The target is the outer-membrane lipoprotein LolB from Shewanella amazonensis.

Target sequence: CSVTPKVALQPVSVENASDAKAWELKGKLLIRTNGDKVSANLFWLNTPDNAELRLTSMLGTTVLLLTQNRDGATLEVDGKRYSDLSPQRLLDGLSGFTLPIDALPFWITGQPMAGDEVEFDTLNRPKTIISADGEWTINISSWQTQSGAPVPRMLELTHASAVIKLQTNEWQALANATGSKGAR

Starting minibinder sequence: PDDDAADPNMGKFSPAQLRRRVRRALRSKSKNPLIVALQYHNALRLFDRIIEQLEKAGAKKSKADAKEAKEGRAEFVRIMERKLARLRAQ

Predicted starting complex, target first:
Amino acid sequence: CSVTPKVALQPVSVENASDAKAWELKGKLLIRTNGDKVSANLFWLNTPDNAELRLTSMLGTTVLLLTQNRDGATLEVDGKRYSDLSPQRLLDGLSGFTLPIDALPFWITGQPMAGDEVEFDTLNRPKTIISADGEWTINISSWQTQSGAPVPRMLELTHASAVIKLQTNEWQALANATGSKGAR
Amino acid sequence: PDDDAADPNMGKFSPAQLRRRVRRALRSKSKNPLIVALQYHNALRLFDRIIEQLEKAGAKKSKADAKEAKEGRAEFVRIMERKLARLRAQ
């Protein structure tokens, strides 16, 4: 029996995005695939035990909900529900679309994964990241400060099957009220 | 035309922009229920915004245009609900 986390999470400041053990993101997503172009509002809560990724339409209706906990993952799209141990397999089941769900938490905060190639801007921040397998190119076009840390404002993920542009409006580092390590 | 890049919350939309977005949604052959649901709901948002604008304008022509848009909206709903129902059955 899975439950939502019961521990109250509070906003904290961090020096770097990699210092946040939990966070939430609010932003806008533009997806181009197979001649289609759609936008959605994105909400993403990520904690050590649970994750929730929600896409809503411009009407405010949830059109995709991906949840993950220790028991596995559930994907709900337009009212139909699917379950698997792997959130990536669930997303890969959507026709003509792929989303690199395991790497995204790192790339959306400007963090390369092991084996990624990185080109830096004049302020020594990642500008281009090429995934280790060569399948994804991530371009970061601007930066901002959120929760005290530098994070991308605008980024674009390019794959053979899709181009995904993300505008991050808010990125909030979170911690337990008593256990926060809000530095470094 | 920049209506593909436009955020419906950023400003006003014209009937021409709505017609283009509706045409793209109807022509799309996507079998991805996420893509189709977003096409559908985002276009409904534009329909509602355009109809509201036309009704507030108060002119006889604007009221006629609002009626036409409402009829177009109803047809769009019928078509897209059927498309989504077919995808759910797959």

All structures and effects on binding described here are computed, and only experiments could confirm them.

## Variant 1

The starting binder receives Pro8→Met, Ala37→Leu and Leu46→Gly. Of the old residues, only Ala37 steadily touches the target, at Val63 and Asp78. Predicted affinity is higher, and this variant becomes the parent.

Met8 lies against target Lys28 and Leu30, and its backbone hydrogen-bonds to Lys28. Binder Asp4 gains salt bridges to target Arg32 and Lys37, while Leu37 keeps alanine's partners and Gly46 has none. Replacing proline may help the first helix settle against LolB's strands, although the mutations share the credit.

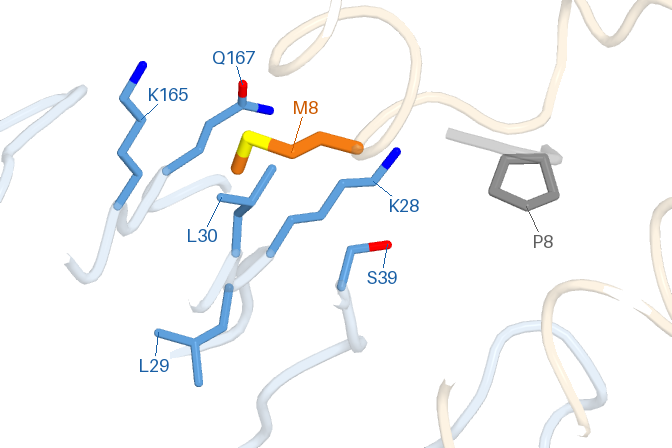
Pro8→Met near target Lys28 and Leu30, with the old binder overlaid on the new pose (old side chain gray, new orange, target residues blue). The close-ups each come from a single predicted structure, whose polar contacts are dashed; the text follows the consensus of the predictions, so the two can differ.

## Variant 2

Asp3→Arg, Met10→Glu and Lys31→Leu come together. Met10 rests on target Met58, while Asp3 and Lys31 graze target Lys37 and Ser95, respectively. Predicted affinity is essentially unchanged, so the parent stays.

Arg3 remains peripheral, Glu10 hardly reaches Met58, and Leu31 finds no steady partner. Binder Arg21 now meets Met58, perhaps making up for the lost methionine.

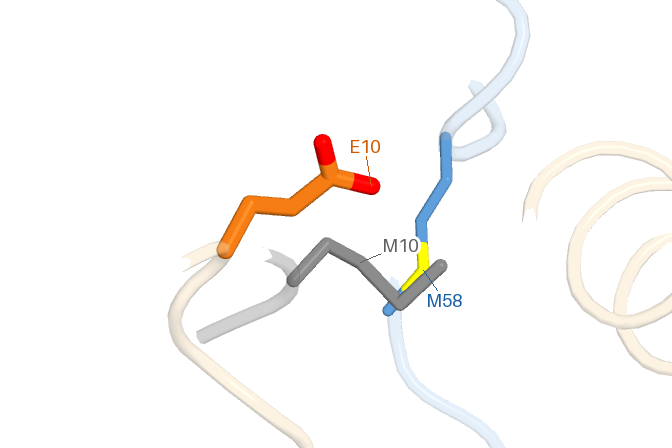
Met10→Glu beside target Met58.

## Variant 3

This variant combines Arg21→Leu, Leu37→Ile and His41→Tyr. Arg21 has no steady partner, Leu37 touches target Val63 and Asp78, and His41 hydrogen-bonds to target Ser57 beside Leu59 and Thr61. The set is predicted to destabilize the complex and is dropped.

Leu21 stays out of contact and Ile37 keeps the same neighbors. Tyr41 extends to Val63 but lacks the bond to Ser57. Histidine's smaller ring may place a polar atom better, though this mutation is not tested alone.

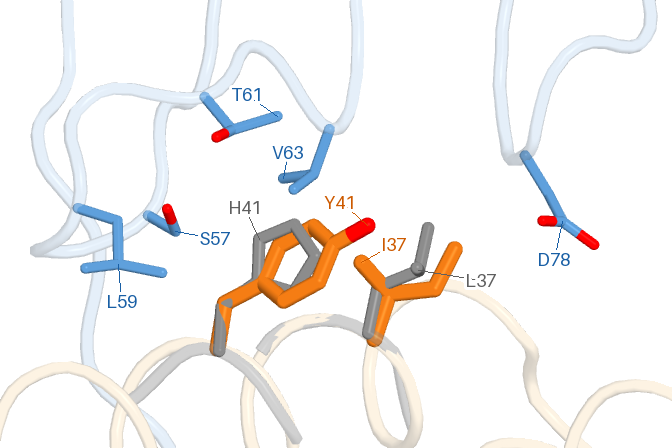
His41→Tyr and Leu37→Ile with target Ser57, Leu59, Thr61, Val63 and Asp78.

## Variant 4

Pro1→Ser, Phe13→Pro and Arg21→Leu all replace residues with no lasting hold on LolB. Predicted affinity is slightly higher, and all three are carried into the new parent.

Ser1 only brushes target Arg32 and Lys165, and Pro13 and Leu21 remain off the interface. The contacts do not explain the small gain.

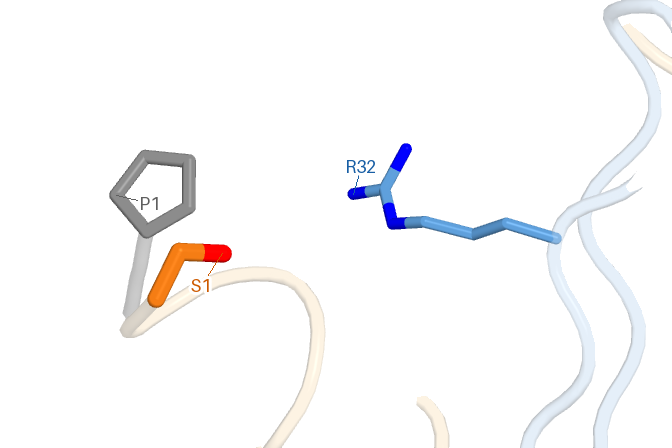
Pro1→Ser near target Arg32.

## Variant 5

Arg24→Glu reverses a charge in the binder's second helix, where arginine lies against the similarly positive target Lys37. The mutation is predicted to stabilize the complex slightly, making this variant the parent.

Glu24 scarcely touches Lys37, so the likely benefit is relief of repulsion. That relief may be partial, since binder Arg20 now sits near the same lysine.

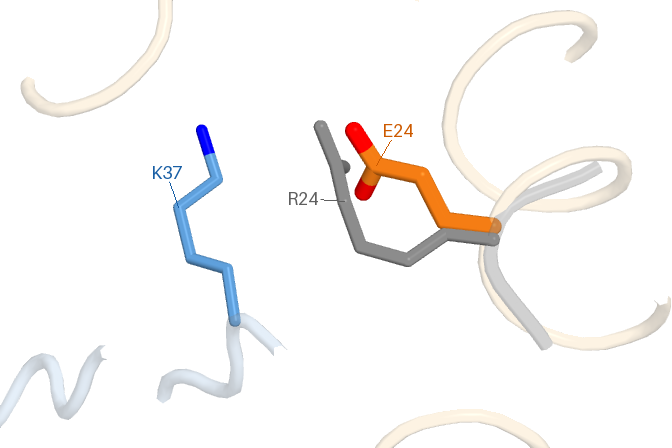
Arg24→Glu beside target Lys37.

## Variant 6

Next come Glu24→Tyr, Leu34→Met and Arg45→Gln. Glu24 skims target Lys37; in the third helix, Leu34 nestles against target Val63, Leu64 and Phe97, and Arg45 against target Met58 and Leu59. Predicted affinity is slightly lower, and the parent is retained.

Tyr24 leans on Lys37, and Met34 and Gln45 keep their predecessors' partners. Elsewhere, binder Met8 loses its hydrogen bond to target Lys28, and binder Met10 leaves Met58. These indirect losses may matter, but cannot be assigned to one mutation.

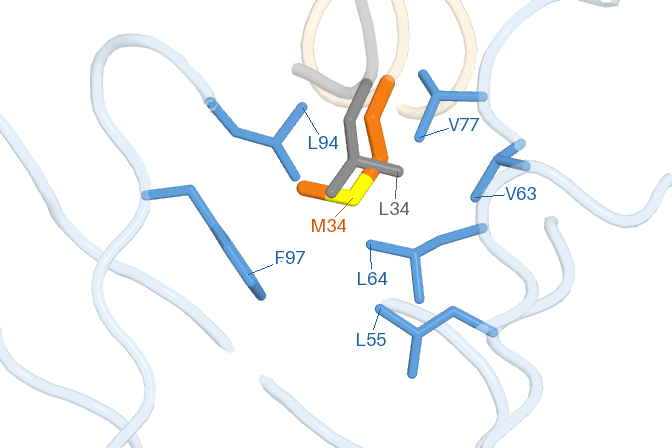
Leu34→Met among target Val63, Leu64 and Phe97.

## Variant 7

The single mutation Asp4→Tyr replaces a first-helix residue that touches target Leu30 and forms salt bridges with Arg32, Lys37 and Lys165. With predicted affinity lower, the parent stands.

Tyr4 lies against target Leu30, Met154 and Lys165, but a neutral ring cannot form salt bridges. This basic patch appears to favor a negative charge over added nonpolar surface.

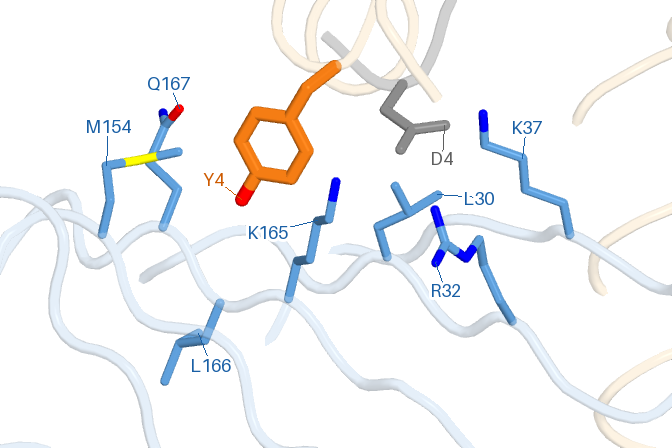
Asp4→Tyr with target Leu30, Arg32, Lys37, Met154 and Lys165.

## Variant 8

Arg45→Asp changes the residue resting on Met58 and Leu59 in a target loop. The complex is predicted to be about as stable as before, and the mutation is not kept.

Asp45 preserves that packing and adds hydrogen bonds to target Ser57 and the backbone of Met58 and Leu59. However, binder Leu34 loses target Val63 and Phe97. That loss, or the cost of stripping water from a carboxylate, may cancel the new bonds.

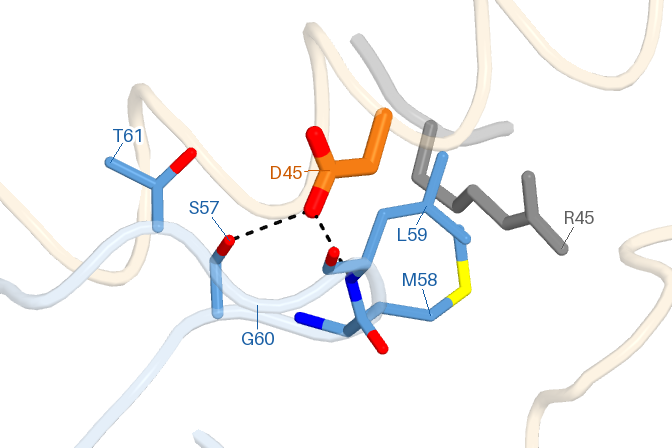
Arg45→Asp beside target Ser57, Met58 and Leu59.

## Variant 9

Here Asp4→Tyr accompanies Ile35→His and Gln39→Arg. Asp4 pairs with LolB's basic patch, Ile35 touches target Asp36 and Val38, and Gln39 hydrogen-bonds to Asp36 while lying against Val38. Predicted affinity is far lower, and the variant is set aside.

No reliable binding arrangement emerges, so new contacts cannot be read. The drop exceeds that for Asp4→Tyr alone, suggesting that His35, Arg39 or both fit this target strand poorly.

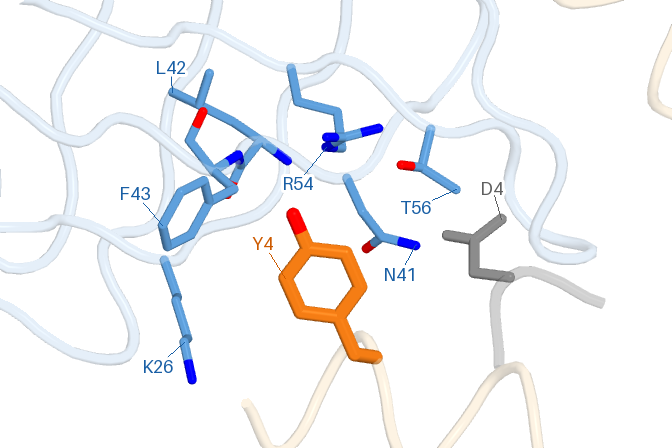
Asp4→Tyr with the old binder overlaid on the new pose, showing target Lys26, Asn41, Phe43 and Arg54.

## Variant 10

Met8→Phe, Leu38→Trp and Arg45→Phe introduce aromatic rings. Met8 touches target Lys28, Leu30 and Lys165; Leu38 sits on target Val38, Ala40, Ser57 and Val63; Arg45 covers target Met58 and Leu59. Together the mutations are predicted to destabilize the complex, so none is kept.

All retain their partners, with Phe8 also reaching target Leu29, and Trp38 target Leu55 and Phe97. Yet binder Asn32 and Pro33 lose target Leu94 and Val77, respectively. Added bulk may shift the third helix, though no single ring can be blamed.

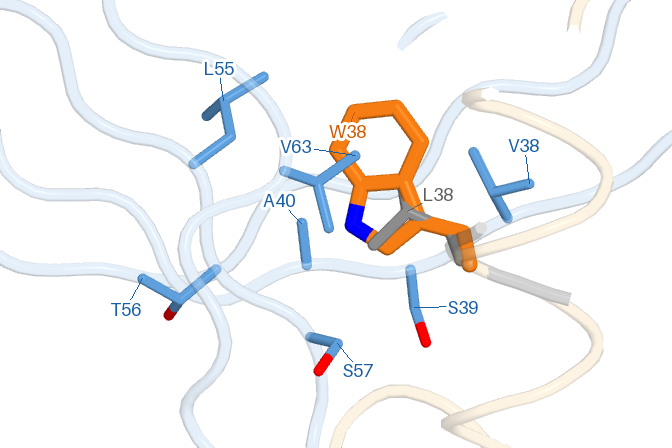
Leu38→Trp among target Val38, Ala40, Leu55, Ser57 and Val63.

## Variant 11

Lys29→Pro and Ala85→Arg, at positions without steady target contacts, join Arg45→Asp at the site facing target Met58 and Leu59. There is no clear change in predicted affinity, and the parent remains.

Pro29 and Arg85 find no partners. Asp45 again hydrogen-bonds to the target loop, while binder Met8 loses its bond to target Lys28. Gains and losses may once more balance.

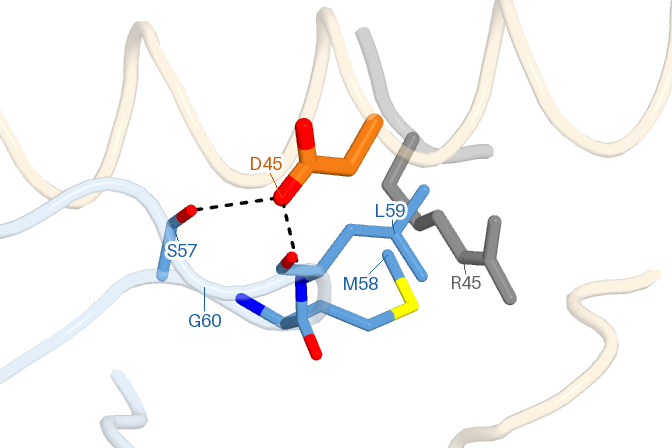
Arg45→Asp with target Ser57, Met58, Leu59 and Gly60.

## Variant 12

The mutations are Met8→Asp, Gln39→Asn and Arg45→Ser. In the parent, Met8 meets target Lys28, Leu30 and Lys165, Gln39 bonds to target Asp36, and Arg45 lies over target Met58 and Leu59. Predicted affinity is lower, leaving the parent in place.

Asp8 holds only Lys28, and the shorter Asn39 loses the hydrogen bond. Ser45 keeps its neighbors and bonds to the backbone of Leu59. Lost nonpolar packing at position 8 and lost reach at 39 are both plausible causes.

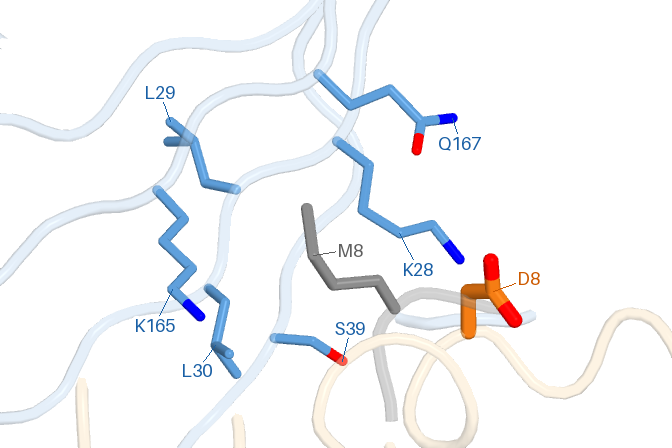
Met8→Asp near target Lys28, Leu30 and Lys165.

## Variant 13

Met8→Asp and Arg45→Ser recur on the same parent, now with Leu38→Ile, which replaces a residue touching target Val38, Ala40, Ser57 and Val63. This combination is predicted to destabilize the complex and is not adopted.

Ser45 again bonds to target Leu59, but Ile38 misses Ser57 and Asp8 only grazes target Lys28. Binder Asp4 loses its salt bridges to target Arg32 and Lys37, while binder Asp2 and Asp3 form others. The first helix may slip without methionine, although isoleucine's different branching could also contribute.

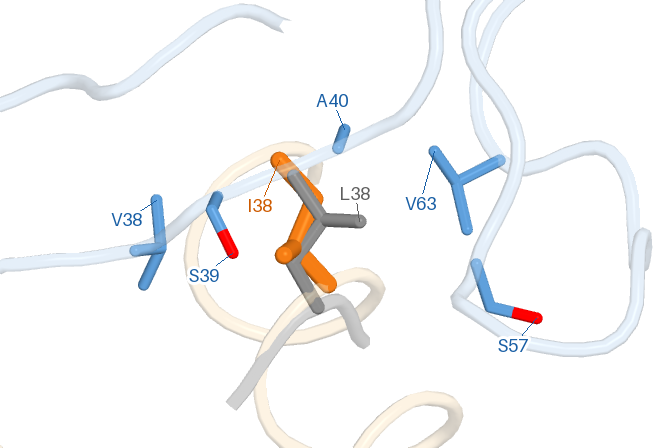
Leu38→Ile with target Val38, Ala40, Ser57 and Val63.

## Variant 14

Pro33→Arg alters the start of the third helix, where proline fits against target Val77 and Asp78. Predicted affinity is lower, so proline is retained.

Arg33 trades that packing for a hydrogen bond to target Tyr82, and binder Leu34 loses target Phe97. A compact, rigid ring probably seats this helix end better than a long, flexible side chain.

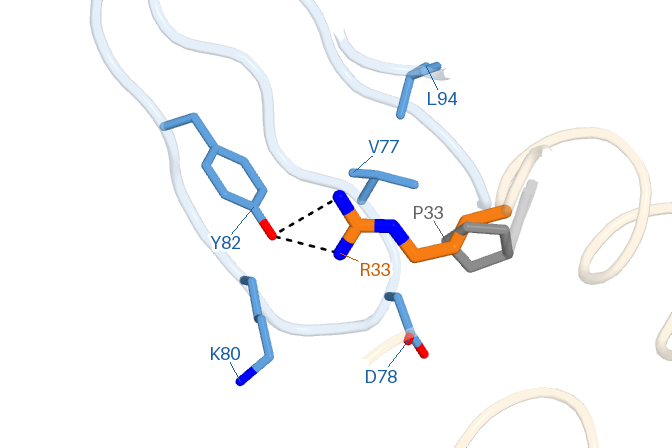
Pro33→Arg near target Val77, Asp78 and Tyr82.

## What the predictions favor

The best design is variant 5, with far higher predicted affinity than the start and a confidently modelled interface. It carries Pro1→Ser, Pro8→Met, Phe13→Pro, Arg21→Leu, Arg24→Glu, Ala37→Leu and Leu46→Gly.

Final sequence: SDDDAADMNMGKPSPAQLRRLVREALRSKSKNPLIVLLQYHNALRGFDRIIEQLEKAGAKKSKADAKEAKEGRAEFVRIMERKLARLRAQ

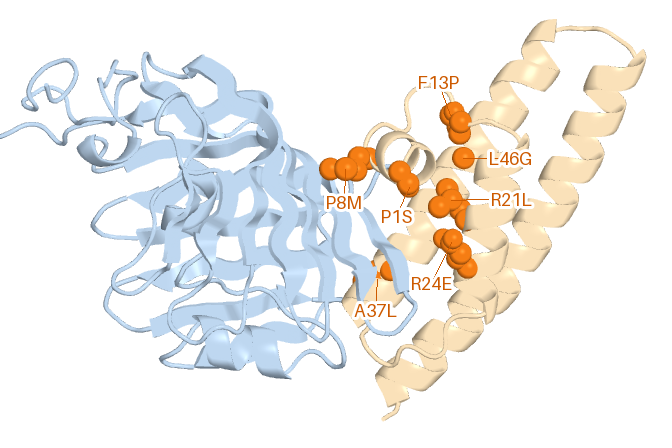
The final complex, with LolB pale blue, the binder pale orange and side chains that differ from the start as orange spheres.

In the binder's first helix, the predictions favor aspartate at position 4, facing target Arg32, Lys37 and Lys165, and a nonpolar side chain such as methionine at 8, against target Lys28 and Leu30. In the second helix, glutamate is slightly preferred to arginine at 24.

The third helix carries most of the interface. Pro33, Leu34, Ile35 and Leu38 supply nonpolar packing, while Gln39, His41 and Asn42 hydrogen-bond to target Asp36, Ser57 and Ser39, respectively. Position 45 accepts either charge, and extra hydrogen bonds there bring no predicted gain. Single mutations support the conclusions at 4, 24, 33 and 45; the rest depend on combined mutations or modelled contacts.

The predictions argue against replacing the charge at 4 with an aromatic ring, placing positive charge near target Lys37, or putting a long, charged residue at 33. More tentatively, they disfavor aspartate at 8, tryptophan or isoleucine at 38, and substitutions that break the hydrogen bonds at 39 and 41.